# Antibody side chains at a helical face of a DUF3343 protein

Target, a DUF3343 domain-containing protein from an Anaerolineae bacterium: MVAYVLFRSPQAAMRAEAVLRREGLAVRLVPAPRHLSAECSTALSFDAPDGLSSRVEASLREAGVPFVGIHLLDDASEAAEK

Starting antibody Fv: VH: QVQLQESGPGLVKPSETLSLTCTVSGGSVSIRNYLWGWIRQPPGKGLEWIGSILYTGIPFYNPSLKSRVTISVDTSKNQFSLKMNSMTAADTAVYYCARQDIGVPEDPGGPTDDYIDYWGQGTLVTVSS VL: QSALTQPPSVSGAPGQRVAISCTGSSAFNFDRYSVHWYQQLPRTAPKLLIYGSNKRPSGVPDRFSGSQSGTSASLVITGLQPEDEADYFCQSYDDSSPRVVFGTGTKVTVL

The two are predicted to dock like this:
Amino acid sequence: MVAYVLFRSPQAAMRAEAVLRREGLAVRLVPAPRHLSAECSTALSFDAPDGLSSRVEASLREAGVPFVGIHLLDDASEAAEK
Amino acid sequence: QVQLQESGPGLVKPSETLSLTCTVSGGSVSIRNYLWGWIRQPPGKGLEWIGSILYTGIPFYNPSLKSRVTISVDTSKNQFSLKMNSMTAADTAVYYCARQDIGVPEDPGGPTDDYIDYWGQGTLVTVSS
Amino acid sequence: QSALTQPPSVSGAPGQRVAISCTGSSAFNFDRYSVHWYQQLPRTAPKLLIYGSNKRPSGVPDRFSGSQSGTSASLVITGLQPEDEADYFCQSYDDSSPRVVFGTGTKVTVL
């Protein structure tokens, strides 16, 4: 499972990256997958074992970081994007 | 010291495309903590942000200009570029390239900084027949 | 439409204090995105004067200071000098649009 956090702005995305990396999470700043949102151009991606996406959401909300949404994709959805 | 230098034509005919390039020296466009931006100023008027780009090639545009603006980066030449379609007399302005420093506070309750630490010297673009 | 409003002009004699306000429309949140200030001397590019509300980059004299509270920010120049005659712009970020927004600009005149 791979998760994507979507952002409307690079300012929010870069703040989120800093918050999550300070918590020891391996996140990558990437272009938003084209089918997840028409209004977002940037995302953070990470491997999402059970419960991690909920913990990421909680961390970003606690830090006051605005995001548009969090999307979980399975390995089949990732392969289709190739 | 980082320096930014705009280059491109100073005269553009109405309905044609503006093409500008910014060359960065004394630093790299490939640094994670910066955005590379374009800002314009009509003569005697205020400043308008056009758009910015990450070194990864992810662009961010002013919503009012988005339909006719393309920003790109060439990391091998240490340059970034602006194209603006369908130019009119209202687009006559000095065009600046800029480096935006995105400051993320260590205190999680603190504000995010997004400010321009280096400006190019500016290039006047006149739209005239 | 989001706006950062500044007085069009302020003036003072050499040695005096002037203040420039920057007031954000409801789209702005200075607790989340700070205000920054730029000085533009005649026929030159703007340069960074104050960032993060109140921080001076190297080379900016300490007679320039900034503050912000709520939806308002202020740039203060003490000991006004003839070379301070310039245009001054505030700048912040409108996360709802989203976009970078500059203030309407203030001309400082030294009498």
């Amino acid at each position: 499972m791979v998760a994507y956090v979507l952002f409307r702005s690079p300012q929010a995305a870069m703040r989120a990256e800093a918050v999550l990396r300070r918590e020891g999470l391996a996140v990558r700043l990437v272009p938003a997958p084209r089918h997840l949102s028409a209004e977002c151009s940037t995302a953070l991606s990470f491997d999402a074992p059970d419960g991690l996406s909920s913990r990421v959401e909680a961390s970003l909300r606690e830090a006051g970081v605005p995001f548009v949404g969090i999307h979980l994709l399975d390995d089949a959805s990732e392969a289709a994007e190739k | 010291q980082v320096q930014l230098q705009e280059s491109g034509p100073g005269l553009v005919k109405p309905s044609e495309t503006l093409s500008l390039t910014c060359t960065v020296s004394g630093g790299s466009v490939s640094i994670r903590n910066y955005l590379w931006g374009w800002i314009r100023q009509p003569p005697g008027k205020g400043l308008e942000w056009i758009g910015s780009i990450l070194y990864t090639g992810i662009p961010f545009y002013n919503p009012s200009l988005k339909s006719r603006v393309t920003i790109s980066v060439d990391t091998s030449k240490n340059q970034f570029s602006l194209k603006m379609n369908s130019m009119t007399a209202a687009d006559t302005a000095v065009y600046y390239c800029a480096r935006q420093d995105i400051g993320v506070p260590e205190d999680p309750g603190g504000p995010t900084d997004d400010y321009i630490d280096y400006w190019g010297q500016g290039t006047l673009v006149t739209v005239s027949s | 439409q989001s706006a950062l409003t500044q007085p069009p002009s302020v003036s003072g004699a050499p040695g005096q204090r002037v203040a420039i306000s920057c007031t954000g429309s409801s789209a702005f949140n200075f607790d989340r995105y700070s205000v920054h200030w730029y000085q533009q001397l005649p026929r030159t590019a703007p340069k960074l004067l104050i960032y993060g509300s109140n921080k001076r980059p190297s080379g900016v004299p300490d007679r320039f200071s900034g503050s912000q509270s709520g939806t308002s920010a202020s740039l203060v120049i003490t000991g006004l000098q003839p070379e301070d005659e310039a245009d001054y712009f505030c700048q912040s970020y409108d996360d709802s649009s989203p976009r970078v927004v500059f203030g309407t600009g203030t001309k400082v005149t030294v009498l």

Binder residues are marked HC (heavy chain) or LC (light chain) and numbered sequentially along each chain; unmarked residues belong to the target. The site centres on a helix presenting Pro10, Gln11, Met14 and Arg15, flanked by a loop bearing Arg8 and Ser9 and by strand residues Val30, Pro31 and Thr42. CDR-H3 runs along the helix, CDR-H2 reaches the strands, and the light chain meets the loop and Gln11. None of these antibodies has been made or assayed, and all structures and binding effects are predictions.

## Around Ser9, Pro10 and Gln11

In round 1, HC F60L + HC D114N greatly underperforms the starting design in silico. Originally, HC Phe60 rests on Pro10 and Thr42, and HC Asp114 hydrogen-bonds to Gln11. The variant cannot be placed reliably on the target, leaving open whether the missing ring or the missing charge matters.

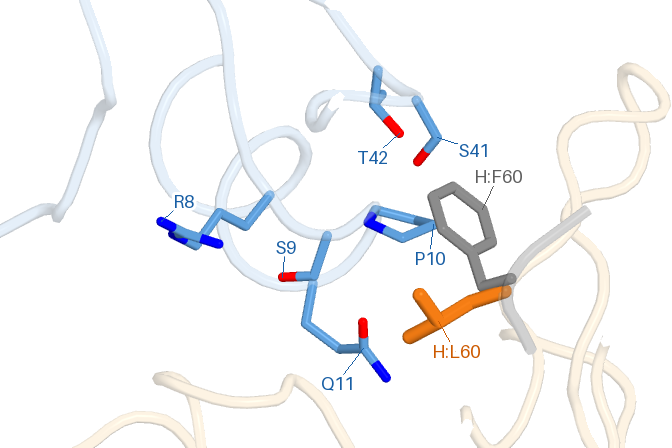
HC F60L, with the old side chain gray, the new one orange, and target residues including Pro10 and Thr42 blue. Dashes in these pictures mark polar contacts in a single prediction; a bond that most other predictions lack is treated as absent in the text.

Round 2, HC N33T + HC I102F, leaves predicted binding about the same. HC Ile102 touches Met14, whereas phenylalanine also reaches Gln11 and Arg15; HC position 33 makes little contact either way. Losses elsewhere, including HC Leu35 against Pro10, may offset the wider coverage.

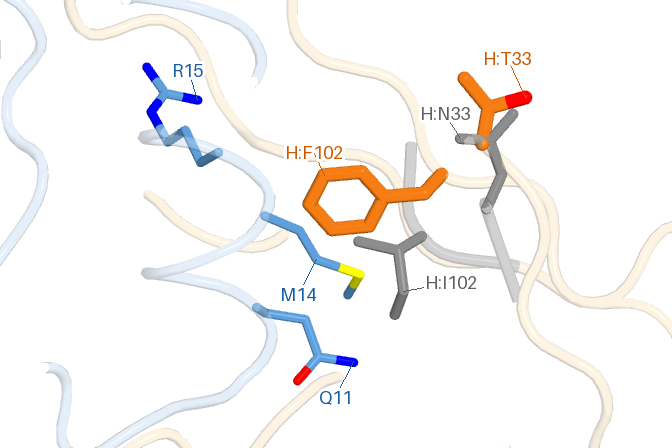
HC N33T + HC I102F beside Gln11, Met14 and Arg15.

The round 3 pair, LC Y33T + LC D95H, is expected to hurt. Threonine does not keep the tyrosine's packing against Gln11, and histidine only brushes the loop where aspartate hydrogen-bonds to Ser9. Either loss could loosen the light chain's modelled hold.

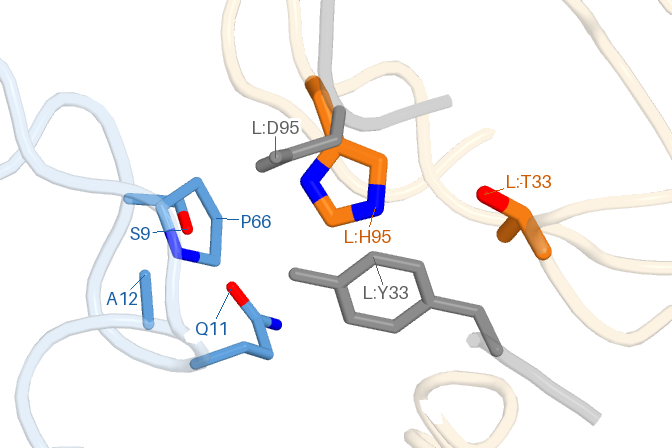
LC Y33T + LC D95H with Ser9, Gln11, Ala12 and Pro66.

HC E106R + LC Y93N, in round 4, underperforms severely in silico. LC Tyr93 normally covers Ser9 and hydrogen-bonds to Gln11, while HC Glu106 grazes Arg22. No dependable pose emerges; removing the ring and putting a positive charge near Arg22 are both plausible causes.

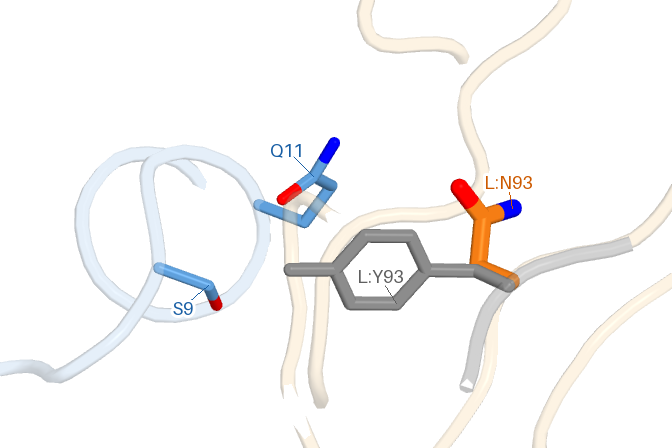
LC Y93N laid onto the earlier design's pose, beside Ser9 and Gln11.

## The nonpolar patch at Pro10 and Met14

Round 5 brings HC I102L + HC P111S, which is expected to hurt binding. Leucine keeps Met14 and adds Gln11, and serine, like proline, hardly meets Arg15. HC Val104 loses its Arg15 contact, perhaps because the loop is less constrained without proline, but the contacts give no clear cause.

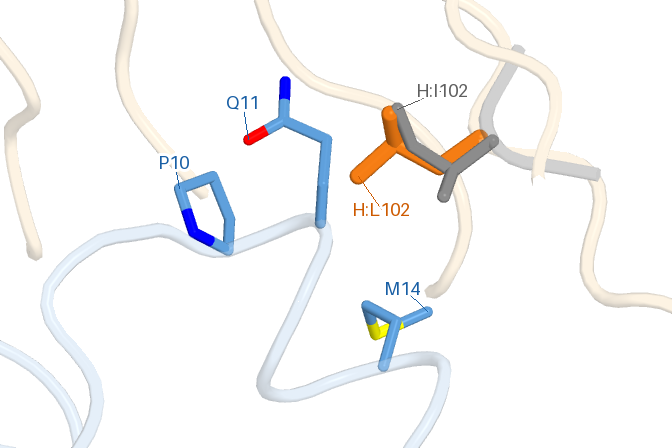
HC I102L near Pro10, Gln11 and Met14.

In round 6, HC L35R alone underperforms by a wide margin in silico. Leucine sits against Pro10, and the arginine variant has no trustworthy pose. A long, charged side chain probably fits poorly against this nonpolar ring, where it would have to shed water without a compensating partner.

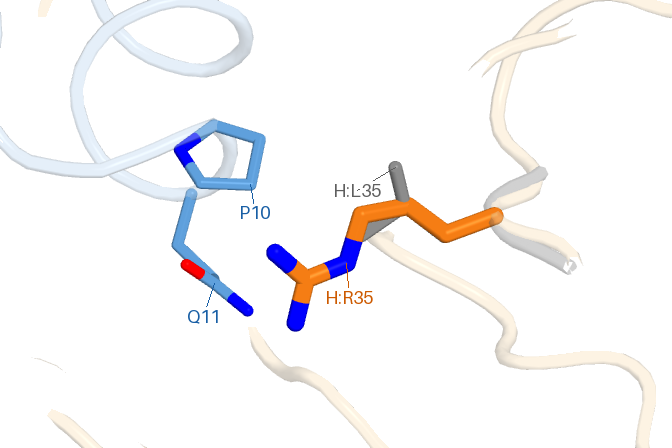
HC L35R laid onto the earlier design's pose, near Pro10 and Gln11.

HC L54I, the round 7 swap, greatly outperforms the start in silico and becomes the best design so far. Both isomers pack against Met14, but isoleucine branches closer to the backbone, which may seat the antibody differently. HC Gly109 gains a backbone-to-backbone hydrogen bond with Ala63, LC Tyr33 bonds to Ser9, and LC Arg32 meets Pro66, while some CDR-H3 contacts with Arg15 disappear. A conservative swap can thus alter contacts on both chains.

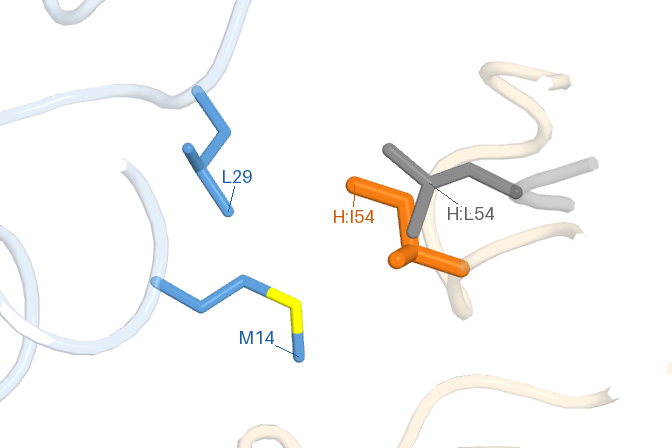
HC L54I beside Met14 and Leu29.

## Gln11, Met14 and the neighbouring strand

With HC Ile54 carried forward, round 8 adds HC D114Y + LC D95E and is expected to hurt badly. Tyrosine still touches Gln11 but lacks the aspartate's hydrogen bond. The longer LC Glu95 largely gives up the packing that LC Asp95 now makes against Arg8. Both sites may prefer short polar groups.

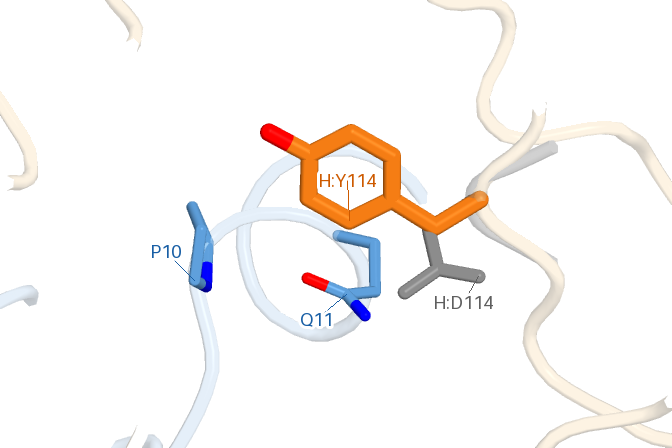
HC D114Y next to Pro10 and Gln11.

Round 9, HC Y34N + HC I58V, underperforms the best design so far in silico. Valine still lies on Val30 and Pro31, and HC position 34 remains marginal to Met14. Less nonpolar bulk on the strand could contribute, as could the loss of HC Thr112's hydrogen bond to Arg15.

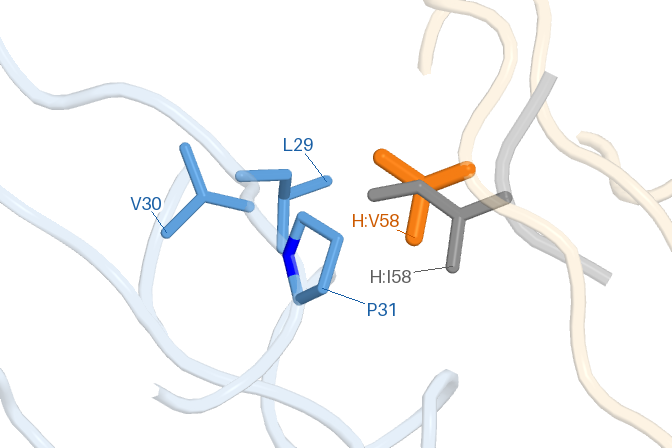
HC I58V against Leu29, Val30 and Pro31.

HC D113Y + LC Y93N is expected to hurt in round 10. HC Asp113 has little contact to lose. LC Tyr93, however, bonds to the Arg8 backbone and covers Ser9 and Gln11, whereas asparagine only skims Gln11. LC Tyr33 also loses packing, making the light-chain swap the likelier cause.

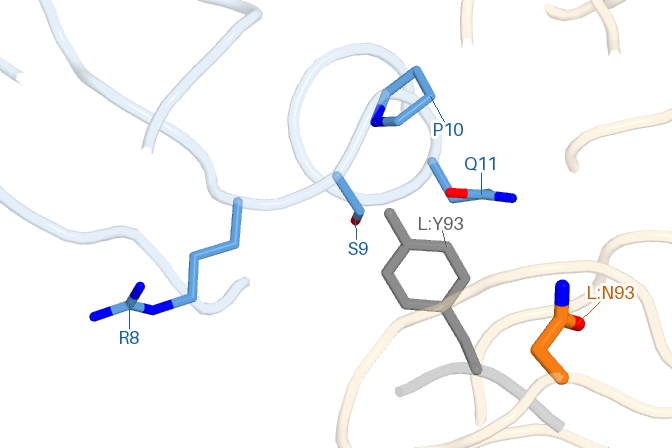
LC Y93N with Arg8, Ser9, Pro10 and Gln11.

In round 11, HC I31S + HC I102V makes no appreciable computed difference and is not kept. HC position 31 has no lasting target contact in either form. Valine preserves the packing on Gln11 and Met14, suggesting that isoleucine's extra carbon is dispensable here.

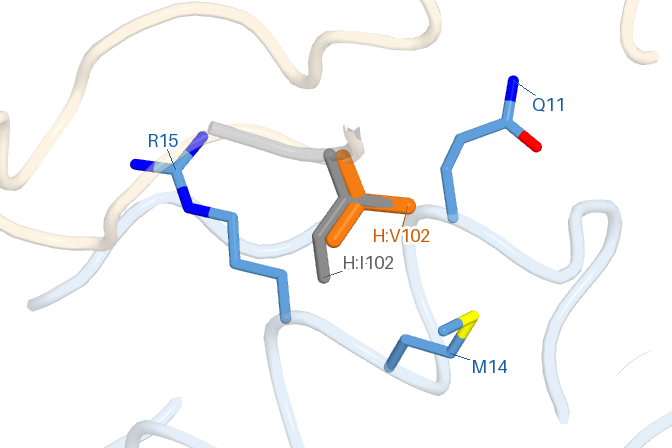
HC I102V beside Gln11, Met14 and Arg15.

Round 12 combines HC Y34H + HC I54V and underperforms sharply in silico. Histidine, like tyrosine, scarcely reaches Met14, while valine trades isoleucine's Met14 contact for Leu29. The Ala63 and Pro66 contacts gained in round 7 vanish. This fits a role for HC Ile54 in seating the antibody, although the swaps are not separated.

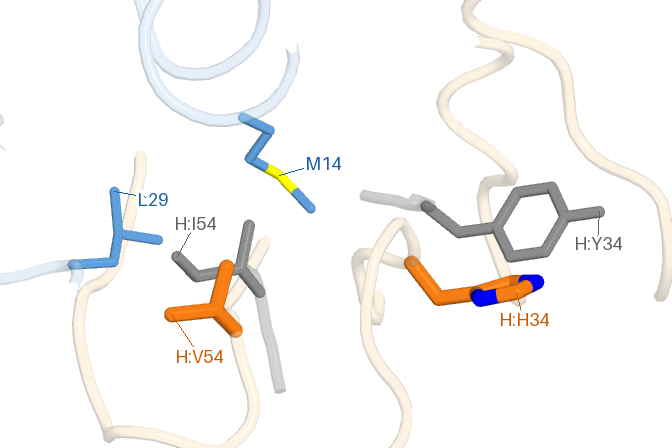
HC Y34H + HC I54V near Met14 and Leu29.

The round 13 swaps, HC I102T + LC Y33F, are expected to hurt greatly. Threonine keeps the Gln11 and Met14 contacts but brings a hydroxyl to a largely nonpolar spot. Phenylalanine lacks the tyrosine's hydrogen bond to Ser9 and no longer meets Gln11 or Pro66. Either change in polarity could be responsible.

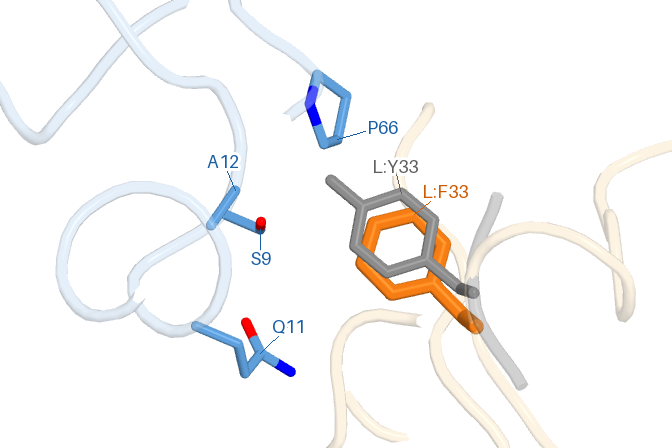
LC Y33F with Ser9, Gln11, Ala12 and Pro66.

## CDR-H3 and CDR-L3 along the helix and loop

HC D113T, in round 14, is predicted to be neutral and is left behind. Both side chains merely graze Gln11, so this charge seems unimportant. LC Tyr93 loses its bond to the Arg8 backbone without evident cost.

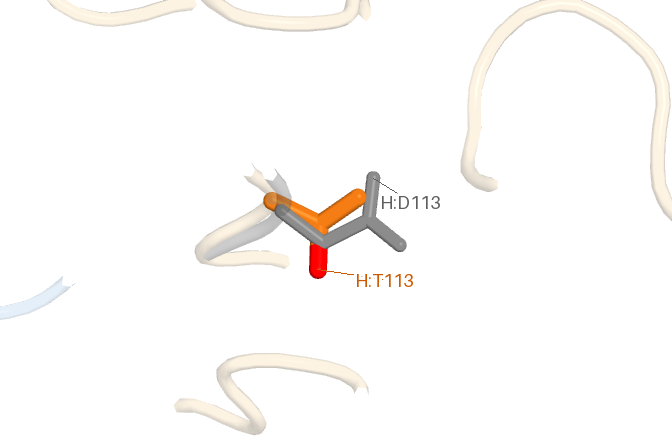
HC D113T, with no target residue close enough to draw.

In round 15, HC T112L + HC D114N outperforms the best design so far in silico, and both swaps join HC L54I. Leucine gives up threonine's hydrogen bond to Arg15 but extends its packing from Gln11 to Ala12 and Arg15. HC Pro108 now bonds to Arg15 through its backbone and touches Val19, while asparagine retains the bond to Gln11. Broader nonpolar coverage with polar partners still supplied may explain the gain, though neither swap is isolated. The result also points to HC F60L as the likelier problem in round 1.

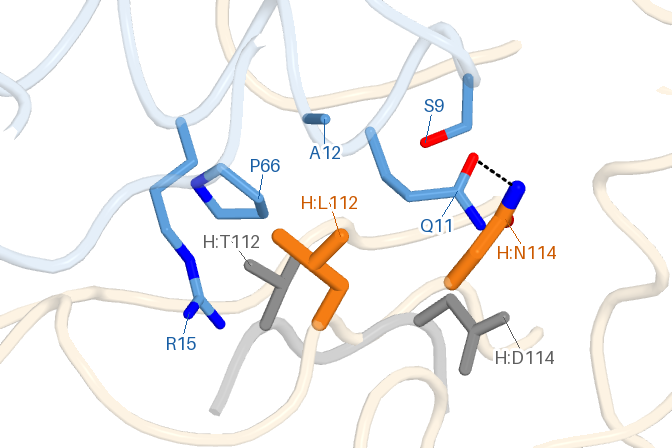
HC T112L + HC D114N among Ser9, Gln11, Ala12, Arg15 and Pro66.

Round 16, HC F60I + HC L112W, is expected to hurt severely. Isoleucine still meets Pro10. Tryptophan keeps Arg15 but leaves Gln11 and Ala12 for Val65 and Pro66, and HC Pro108 loses its bond to Arg15. The indole may be too large for leucine's niche, and removing the HC Phe60 ring may again be costly.

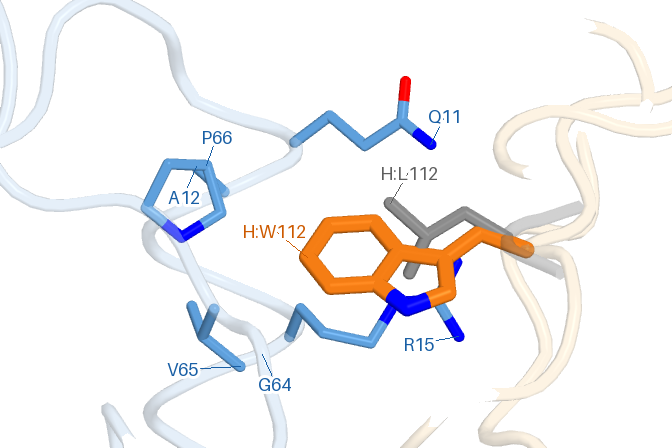
HC L112W near Gln11, Ala12, Arg15, Val65 and Pro66, with the old binder laid onto the new pose.

With LC P98K in round 17, predicted binding holds level, so proline stays. Proline makes no persistent contact here, while lysine hydrogen-bonds to the backbone of Arg8 and Glu39. Its positive charge also approaches that of Arg8, which may cancel the benefit.

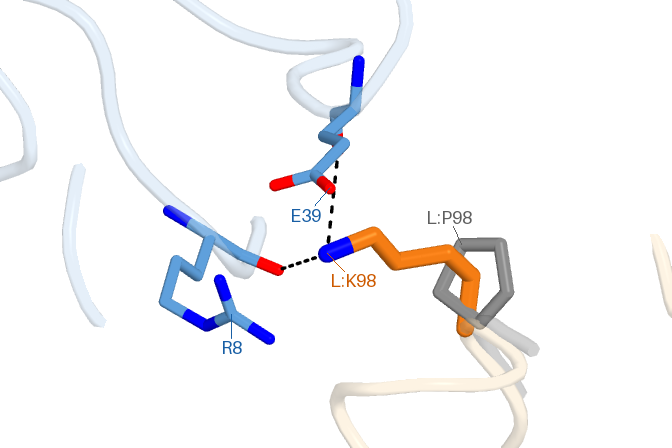
LC P98K beside Arg8 and Glu39.

Round 18 makes HC I102V alone, which performs about equally in silico and is not adopted. Valine covers Gln11 and Met14 as isoleucine does, in agreement with round 11.

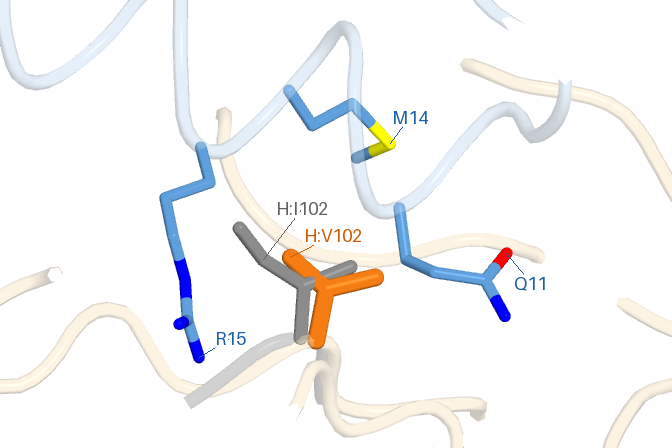
HC I102V against Gln11, Met14 and Arg15.

## The assembled interface

The best design overall carries HC L54I + HC T112L + HC D114N and far outperforms the start in silico, with a confidently modelled interface.

Final sequence: VH: QVQLQESGPGLVKPSETLSLTCTVSGGSVSIRNYLWGWIRQPPGKGLEWIGSIIYTGIPFYNPSLKSRVTISVDTSKNQFSLKMNSMTAADTAVYYCARQDIGVPEDPGGPLDNYIDYWGQGTLVTVSS VL: QSALTQPPSVSGAPGQRVAISCTGSSAFNFDRYSVHWYQQLPRTAPKLLIYGSNKRPSGVPDRFSGSQSGTSASLVITGLQPEDEADYFCQSYDDSSPRVVFGTGTKVTVL

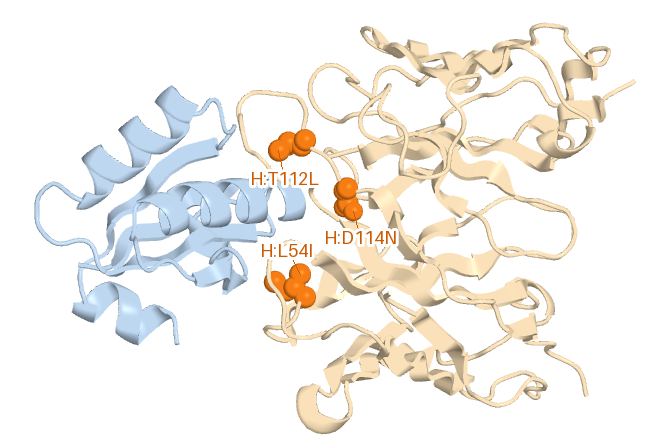
The final complex, with the target pale blue, the binder pale orange, and side chains that differ from the start as orange spheres.

The predictions favor closely fitted nonpolar side chains across the helix and strand: HC Leu35 and HC Phe60 on Pro10, HC Ile54 on Met14 and Leu29, and HC Ile58 on Val30 and Pro31. Shape appears critical at HC position 54, whereas HC position 102 accepts either isoleucine or valine.

Around Gln11, they favor a medium-sized aliphatic residue at HC position 112 together with a short hydrogen-bonding one at HC position 114. LC Tyr33 and LC Tyr93 cover Ser9 and Gln11, LC Asp95 lies against Arg8, and the CDR-H3 backbone bonds to Arg15, Arg22 and Ala63. HC Arg32 forms a salt bridge with Glu17, although no swap probes it.

The clearest thing to avoid is arginine at HC position 35. Paired swaps also argue, less directly, against removing the rings of HC Phe60, LC Tyr33 or LC Tyr93, dropping the LC Tyr33 hydroxyl, or placing bulky aromatics at HC positions 112 and 114. Added contacts bring no predicted gain in the cases where they come with lost packing elsewhere or with a like charge beside Arg8, except where the wider interface also improves, as it appears to in rounds 7 and 15.